The target is a RimJ/RimL family protein N-acetyltransferase from Paracoccus.

Target sequence: MTALTDAPILKTDRLILRPPHLSDFDAFAAFYASPRAETLGGPFDRKEAWTEFAAAAGQWLLRGYGFWEITDRNSGANIGRAGIYHPDFWPEPELGWMIYGNSHEGRGIAQEAAIAARDGAARHCGITAPMSSIEAGNARSIALAERMGAHPDGEWETPYGPMLRFRHAKVAA

Starting minibinder sequence: MSEILASPKFRRVLRRRRRRLENGFSENPDQERFLRISLFSLRRRFGPENFSPELVEAIKEILKEIYDEVMR

Predicted starting complex, target first:
Amino acid sequence: MTALTDAPILKTDRLILRPPHLSDFDAFAAFYASPRAETLGGPFDRKEAWTEFAAAAGQWLLRGYGFWEITDRNSGANIGRAGIYHPDFWPEPELGWMIYGNSHEGRGIAQEAAIAARDGAARHCGITAPMSSIEAGNARSIALAERMGAHPDGEWETPYGPMLRFRHAKVAA
Amino acid sequence: MSEILASPKFRRVLRRRRRRLENGFSENPDQERFLRISLFSLRRRFGPENFSPELVEAIKEILKEIYDEVMR
């Protein structure tokens, strides 16, 4: 798939995962400016956030896979993003997730979204066993990867420094 | 001399990193993690290709001084 209009919409009990829209930028930028973005190298100002926002959308166009926006099924409220990170300098696709606000924590939202994105990437995009690269002090994301059934796959030197690598279980395409 | 070290953007990133350390927002804020996250942030902002081993070591020394001042 090479266009955002062809990107699949994923549905769970509580969530809709959909392609990014321009109207998502304010929520994205607020998250990128917050302390929650620290493990991503943040916080970032709005100009920096735009670059990341636009690049993520561009990945859908260029590769046919990317990040879905996580929205509440009933309200449509923006919750976060989940999907595949694969810029030119990443050796393989990575399943990633980010939750914009603390109010969504502790409810299994991140796990529900990440599983949907993993399975959706396999079914619709052919990405069947991605990695996740997680900063060693990010206990919350490590625990989530393990709860999803990913297994430790050593440490690797990313362009941005060393990170733990986790291998997600193969999902049939 | 690296243009990165002289830039206002570099100083802004370091001030943000210092403030985060002072406020205790980072989980498990040991020196190694402070250096790791701070370098990750800098590499994302300035491009990882612009960080020679010599520049990385110079930045680490600056970050260690910040850590020692805050966590003393």
């Amino acid at each position: 798939m090479t266009a955002l209009t062809d990107a699949p919409i994923l549905k769970t009990d509580r969530l809709i995962l959909r392609p990014p829209h321009l109207s998502d930028f304010d929520a994205f930028a607020a998250f990128y400016a917050s302390p929650r973005a620290e493990t991503l190298g943040g916080p970032f100002d709005r100009k920096e956030a735009w670059t990341e926002f636009a690049a993520a959308a561009g990945q859908w166009l260029l590769r046919g896979y990317g990040f879905w926006e996580i929205t509440d099924r009933n309200s449509g409220a923006n919750i976060g993003r989940a999907g595949i990170y694969h810029p030119d300098f990443w050796p393989e696709p990575e399943l990633g997730w980010m939750i914009y606000g603390n109010s969504h924590e502790g409810r299994g939202i991140a796990q529900e979204a990440a599983i949907a994105a993993r399975d959706g990437a396999a079914r619709h995009c052919g990405i069947t066993a991605p990695m996740s690269s997680i900063e060693a002090g990010n206990a919350r994301s490590i625990a989530l990867a393990e709860r999803m059934g990913a297994h430790p796959d050593g440490e690797w030197e990313t362009p941005y420094g060393p990170m733990l690598r986790f291998r997600h279980a193969k999902v049939a395409a | 001399m690296s243009e990165i070290l002289a830039s206002p953007k570099f100083r802004r990133v370091l001030r943000r990193r210092r403030r985060r350390l002072e406020n205790g927002f980072s989980e498990n804020p040991d020196q190694e993690r402070f250096l790791r996250i701070s370098l990750f942030s800098l590499r994302r902002r300035f491009g990882p290709e612009n960080f020679s081993p010599e520049l990385v070591e110079a930045i680490k020394e600056i970050l260690k001084e910040i850590y020692d001042e805050v966590m003393r």

All structures and binding effects described here are computed predictions, not experimental measurements.

## Position 25

What does F25E do in the loop after the binder's first helix? The mutant scores about level with the starting design, which remains the parent. Phenylalanine rests against target P35, whereas glutamate only grazes P35 and E38. Small contact changes elsewhere may compensate, but the ring appears dispensable.

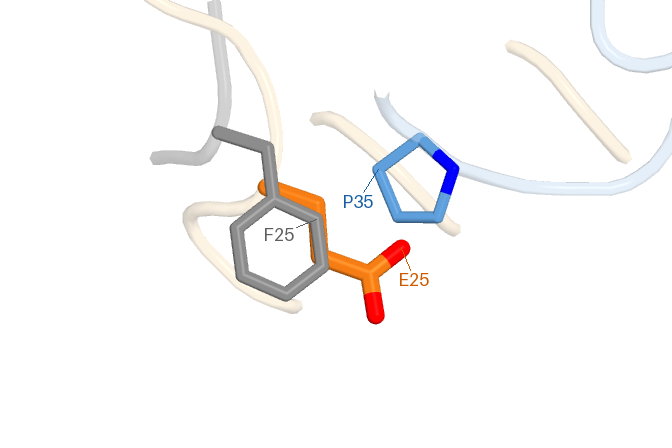
F25E beside target P35, with the old side chain in gray, the new one in orange and the target in blue. In every panel, a dashed line is a polar contact in that particular model; the discussion ignores those that don't recur across predictions.

## Positions 20 and 48

How does R20K/P48M fare? It scores far below the parent and is dropped. In the parent, R20 in helix 1 lies against target P35 and forms a salt bridge with E38, while loop residue P48 meets target P159 and Y160. The mutant cannot be placed reliably on the target, and neither substitution can be singled out.

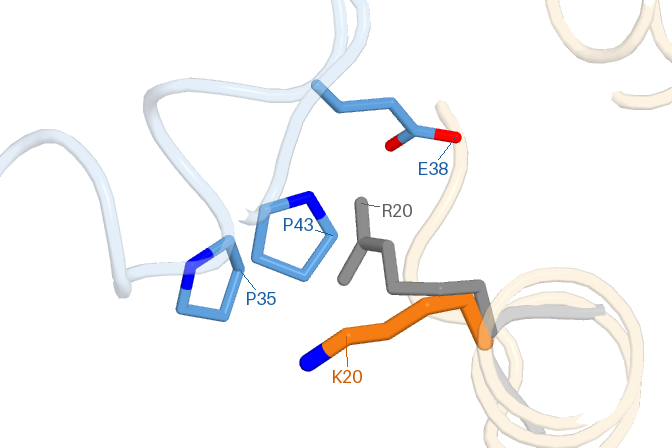
R20K, overlaid on the parent's pose, near target P35, E38 and P43.

## Position 64

Does K64R in helix 3 make a difference? The predicted effect is neutral, so the parent stays. Both side chains are positively charged, and neither keeps a stable contact with the target.

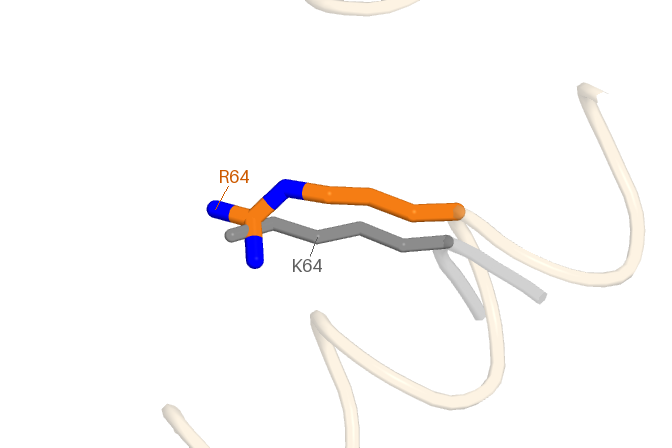
K64R, with no target residue near enough to draw.

## Position 20

What happens with R20L in helix 1? It brings a large predicted gain and becomes the parent. Leucine gives up the salt bridge to target E38 but still packs against P35 and E38, and adds P43. A compact hydrophobic side chain probably suits these two proline rings better than a long, charged one. Among other shifts, binder E27 gains a salt bridge to target R140.

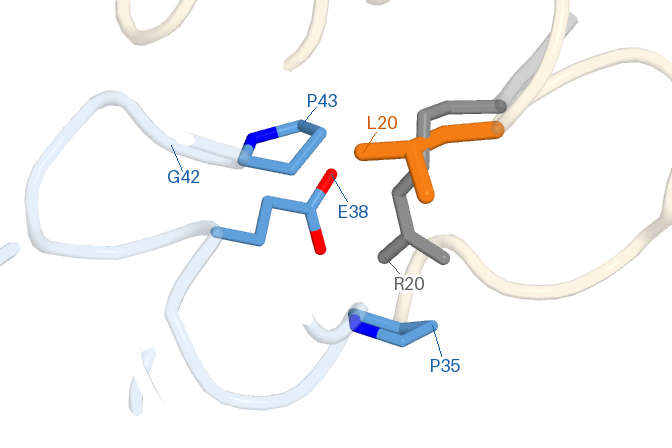
R20L among target P35, E38, G42 and P43.

## Positions 6 and 37

What comes of A6K/I37L? The mutant is a better predicted binder, and both substitutions are carried forward. Binder position 6, in a loop, has no lasting target contact before or after. In helix 2, L37 lies against target E38 and E135, just as isoleucine does. The contacts offer no clear explanation, and the credit cannot be divided.

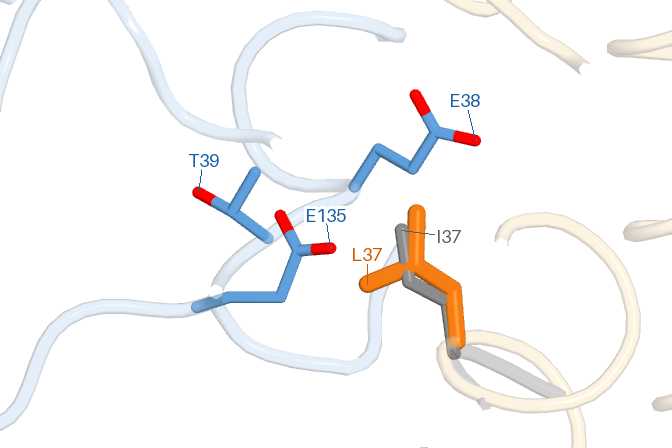
I37L beside target E38, T39 and E135.

## Position 36

How does the design respond to R36N in helix 2? The predicted effect is negative, and arginine stays. R36 lies against target E135 and pairs with its charge, while the shorter, neutral asparagine holds no steady contact. Losing that salt bridge and packing is the likely cost.

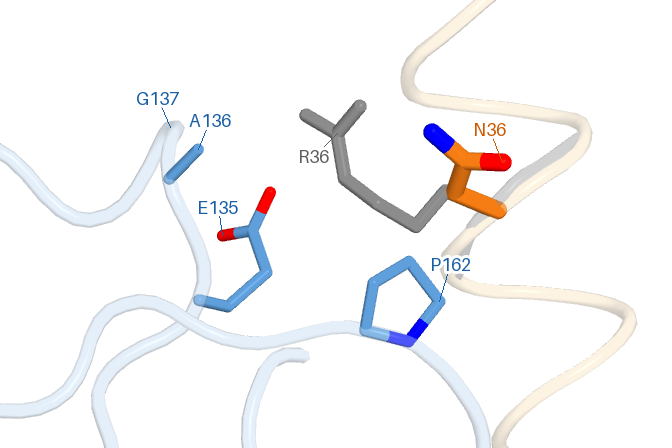
R36N near target E135, A136, G137 and P162.

## Phenylalanine at 16

What does R16F do in helix 1? It causes a large predicted loss and is set aside. Arginine forms salt bridges with target D45 and E48 and a hydrogen bond to the P43 backbone. Phenylalanine can make none of these and simply rests on P43, while binder L20 loses its own contact with that proline. This acidic patch appears to favor a positive charge.

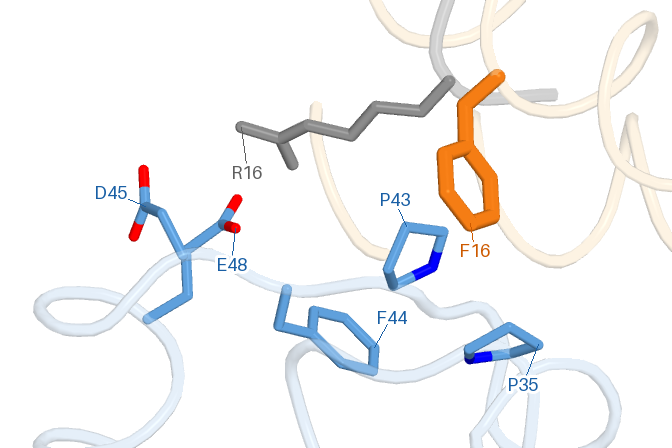
R16F near target P35, P43, F44, D45 and E48.

## Tyrosine at 16

And R16Y, which adds a hydroxyl to the ring? This mutant scores below the parent and is not kept. Tyrosine leans on target P43, but its hydroxyl restores none of arginine's polar contacts, again suggesting that the charge matters.

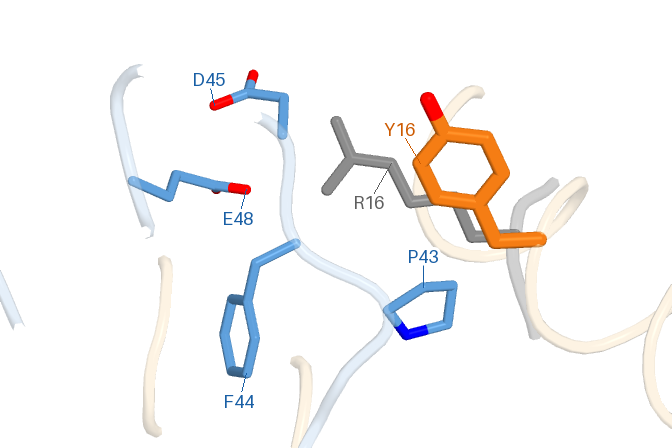
R16Y near target P43, F44, D45 and E48.

## Methionine at 16

What about R16M, with its flexible, unbranched side chain? It too is a poorer predicted binder, so R16 remains. Methionine settles against target G42 and P43 but cannot pair with D45 or E48. Across all three neutral replacements, packing seems unable to make up for the lost salt bridges and hydrogen bond.

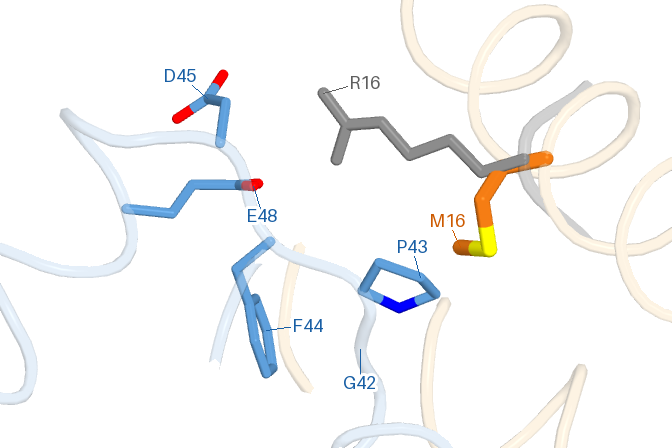
R16M near target G42, P43, F44, D45 and E48.

## Position 17

How does R17P in helix 1 turn out? The predicted effect is strongly negative, and the parent stands. R17 packs against target E38 and forms a salt bridge with it, whereas the mutant has no dependable bound arrangement. Proline removes the charge and lacks the backbone NH used in helical hydrogen bonds, so it may also distort the helix.

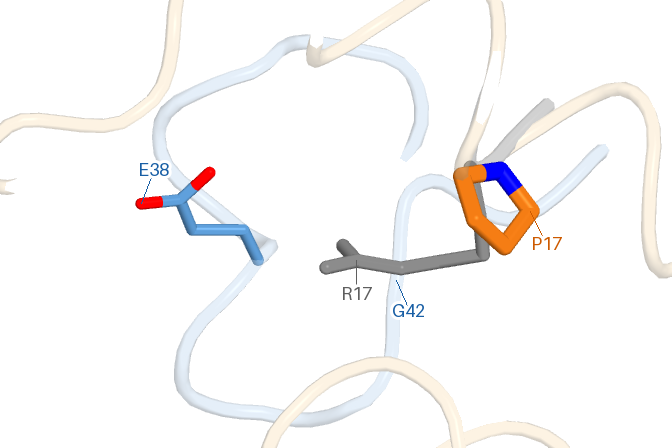
R17P beside target E38 and G42.

## Phenylalanine at 20

What follows from enlarging a hydrophobic side chain with L20F? The result is a predicted loss, and leucine is retained. Both residues touch target P35, E38 and P43, so the contacts alone do not explain the difference. The broad, rigid ring may fit this surface less comfortably.

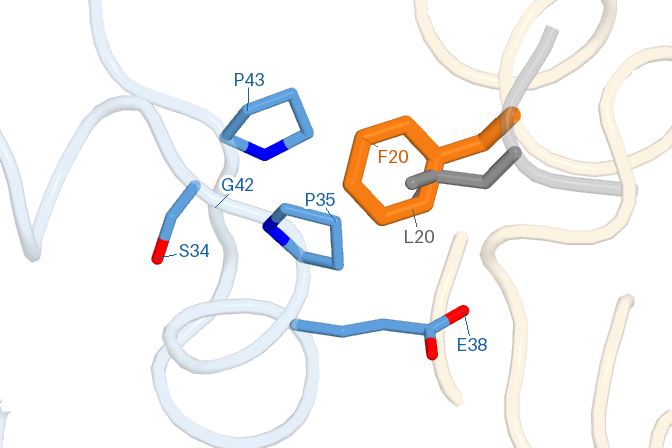
L20F among target S34, P35, E38, G42 and P43.

## Positions 20 and 36

Where does L20K/R36H land? It scores far below the parent and is discarded. K20 forms a salt bridge with target E38 and a hydrogen bond to the P35 backbone, but no longer packs against either proline. H36 touches target E135, G161 and P162 without arginine's salt bridge to E135. Binder R16 also loses its bridges to target D45 and E48. Any of these losses could contribute.

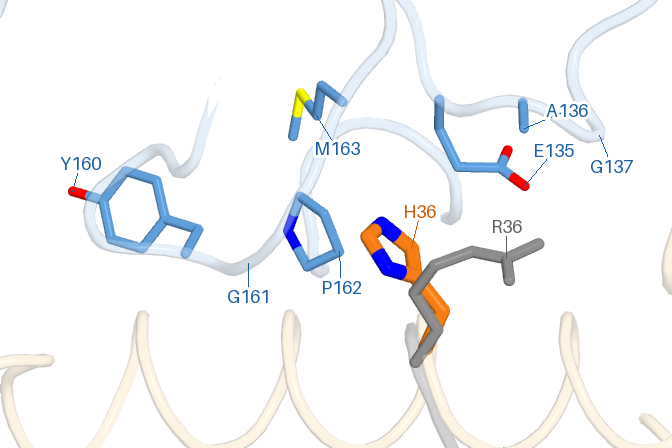
R36H near target E135, G137, Y160, G161 and P162.

## Positions 20 and 45

What is the effect of L20V/R45Y? The mutant is a poorer predicted binder and is not adopted. The smaller V20 keeps target P35 and P43 but loses E38. In helix 2, Y45 trades arginine's salt bridge with target E48 for a hydrogen bond and packing, and gives up a hydrogen bond to the G41 backbone. Either substitution, or both, may be responsible.

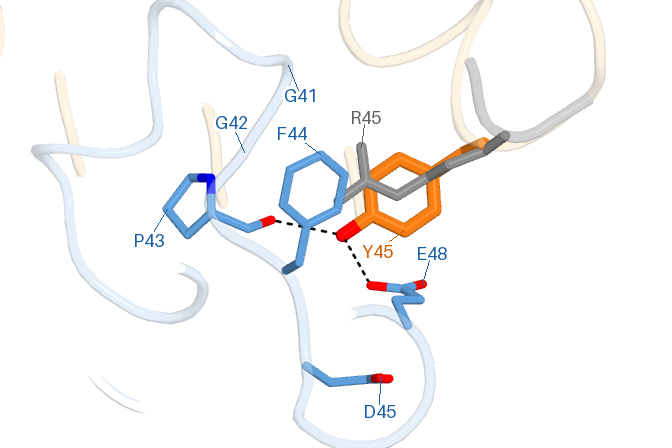
R45Y near target G41, G42, P43, F44, D45 and E48.

## Positions 37 and 40

How do two tyrosines in helix 2, L37Y/F40Y, perform? They give a large predicted loss, and neither is kept. Y37 adds target T39 to leucine's contacts, and Y40 meets target L40, G41, Y160 and M163 as phenylalanine does. Meanwhile, binder R33 switches its salt bridge from target E135 to E38. Crowding or the burial of unpaired hydroxyls could be costly, but the contacts do not settle the cause.

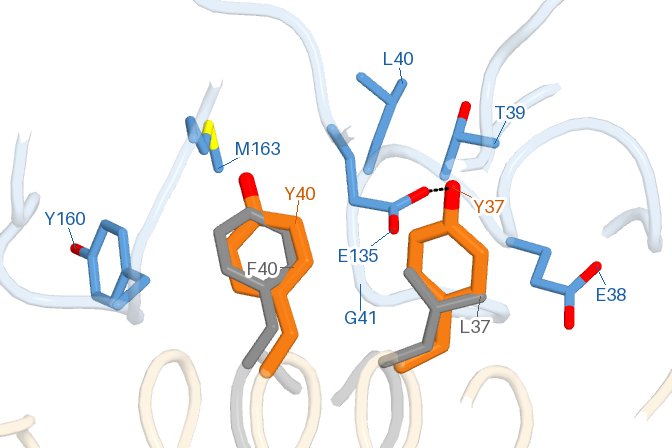
L37Y/F40Y among target E38, T39, L40, G41, E135, Y160 and M163.

## Positions 43 and 48

Does R43K/P48A change the picture? It scores on a par with the parent, which is retained. K43 in helix 2 still lies along target Y160, though without arginine's hydrogen bond to its backbone. A48 preserves the loop's contacts with target P159 and Y160. Keeping that packing may be enough.

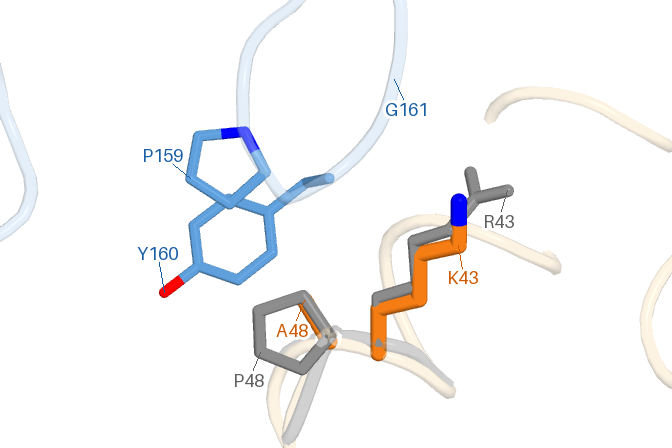
R43K/P48A beside target P159, Y160 and G161.

## Position 41

What happens when S41A removes a hydroxyl from helix 2? The mutant scores above the parent and takes its place. Alanine loses serine's hydrogen bond to the backbone of target G41 but stays packed against it, and binder R16 picks up packing with target P43. Alanine favors helices and avoids the cost of stripping water from a hydroxyl, which may outweigh the lost bond.

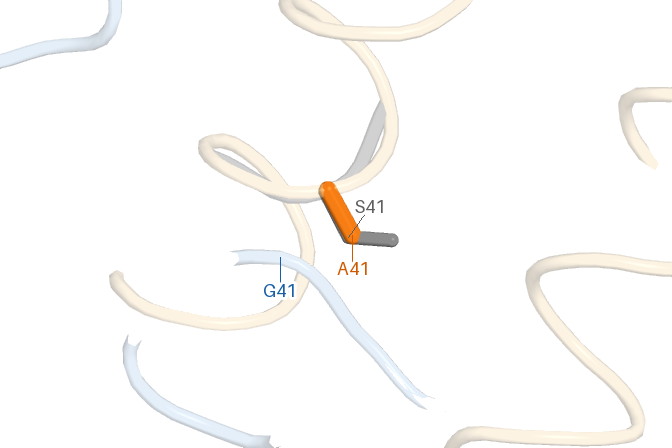
S41A beside target G41.

## Positions 19 and 43

How does R19E/R43M compare? There is no clear predicted gain or loss, so the parent stays. Position 19 in helix 1 makes no persistent target contact with either charge. M43 keeps the packing against target Y160 without the hydrogen bond, another hint that this bond is optional.

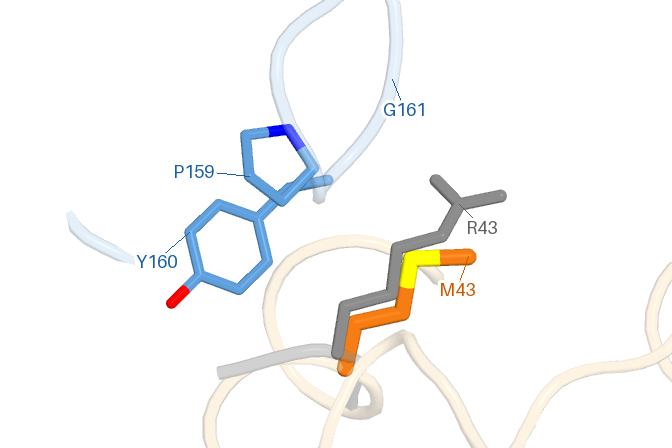
R43M beside target P159, Y160 and G161.

## Positions 17 and 28

What does R17N/N28S bring? It is a far poorer predicted binder and is dropped. N17 loses the salt bridge and packing with target E38 and only brushes G42 and P43. In the binder's loop, S28 loses a faint contact with target G137. Position 17 is the likelier cause, in keeping with R17P, although this pair does not isolate it.

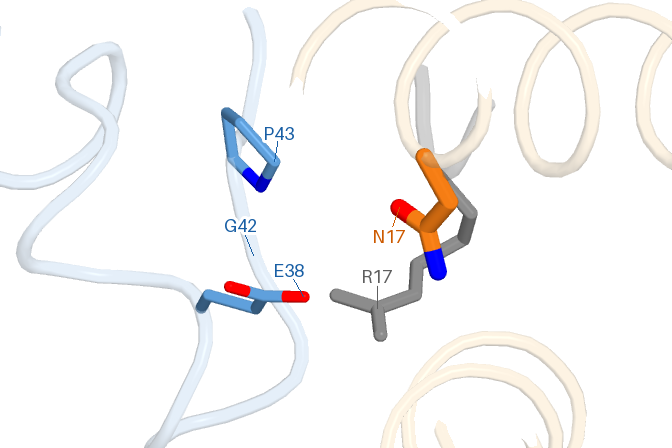
R17N near target E38, G42 and P43.

## The resulting design

The best design carries A6K/R20L/I37L/S41A. It scores far above the starting design, and its interface is predicted with confidence.

Final sequence: MSEILKSPKFRRVLRRRRRLLENGFSENPDQERFLRLSLFALRRRFGPENFSPELVEAIKEILKEIYDEVMR

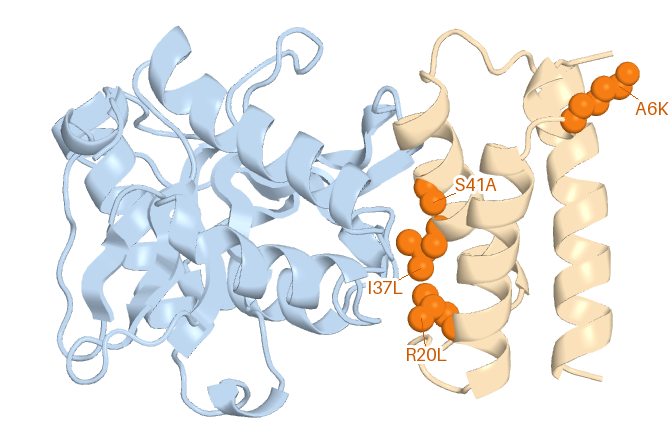
The final complex, with the target in pale blue, the binder in pale orange and the side chains that differ from the start as orange spheres.

So what does this target want from a binder? The predictions favor arginines facing its acidic residues: binder R16 at target D45 and E48, R17 at target E38, and R36 at target E135. Binder R33, R44 and R45 add modelled salt bridges to target E135, E52 and E48, respectively, though none is tested alone.

Alongside these charges, the predictions favor nonpolar side chains of suitable size: leucine at binder position 20 against target P35 and P43, and alanine at 41 against target G41. Each is preferred even at the price of a polar contact. Binder L37 and F40 supply further packing, while positions 25, 43 and 48 appear more forgiving.

The predictions argue against neutral replacements for binder R16, R17 or R36, proline within helix 1, a positive charge or an aromatic ring at 20, and tyrosines at 37 and 40 together.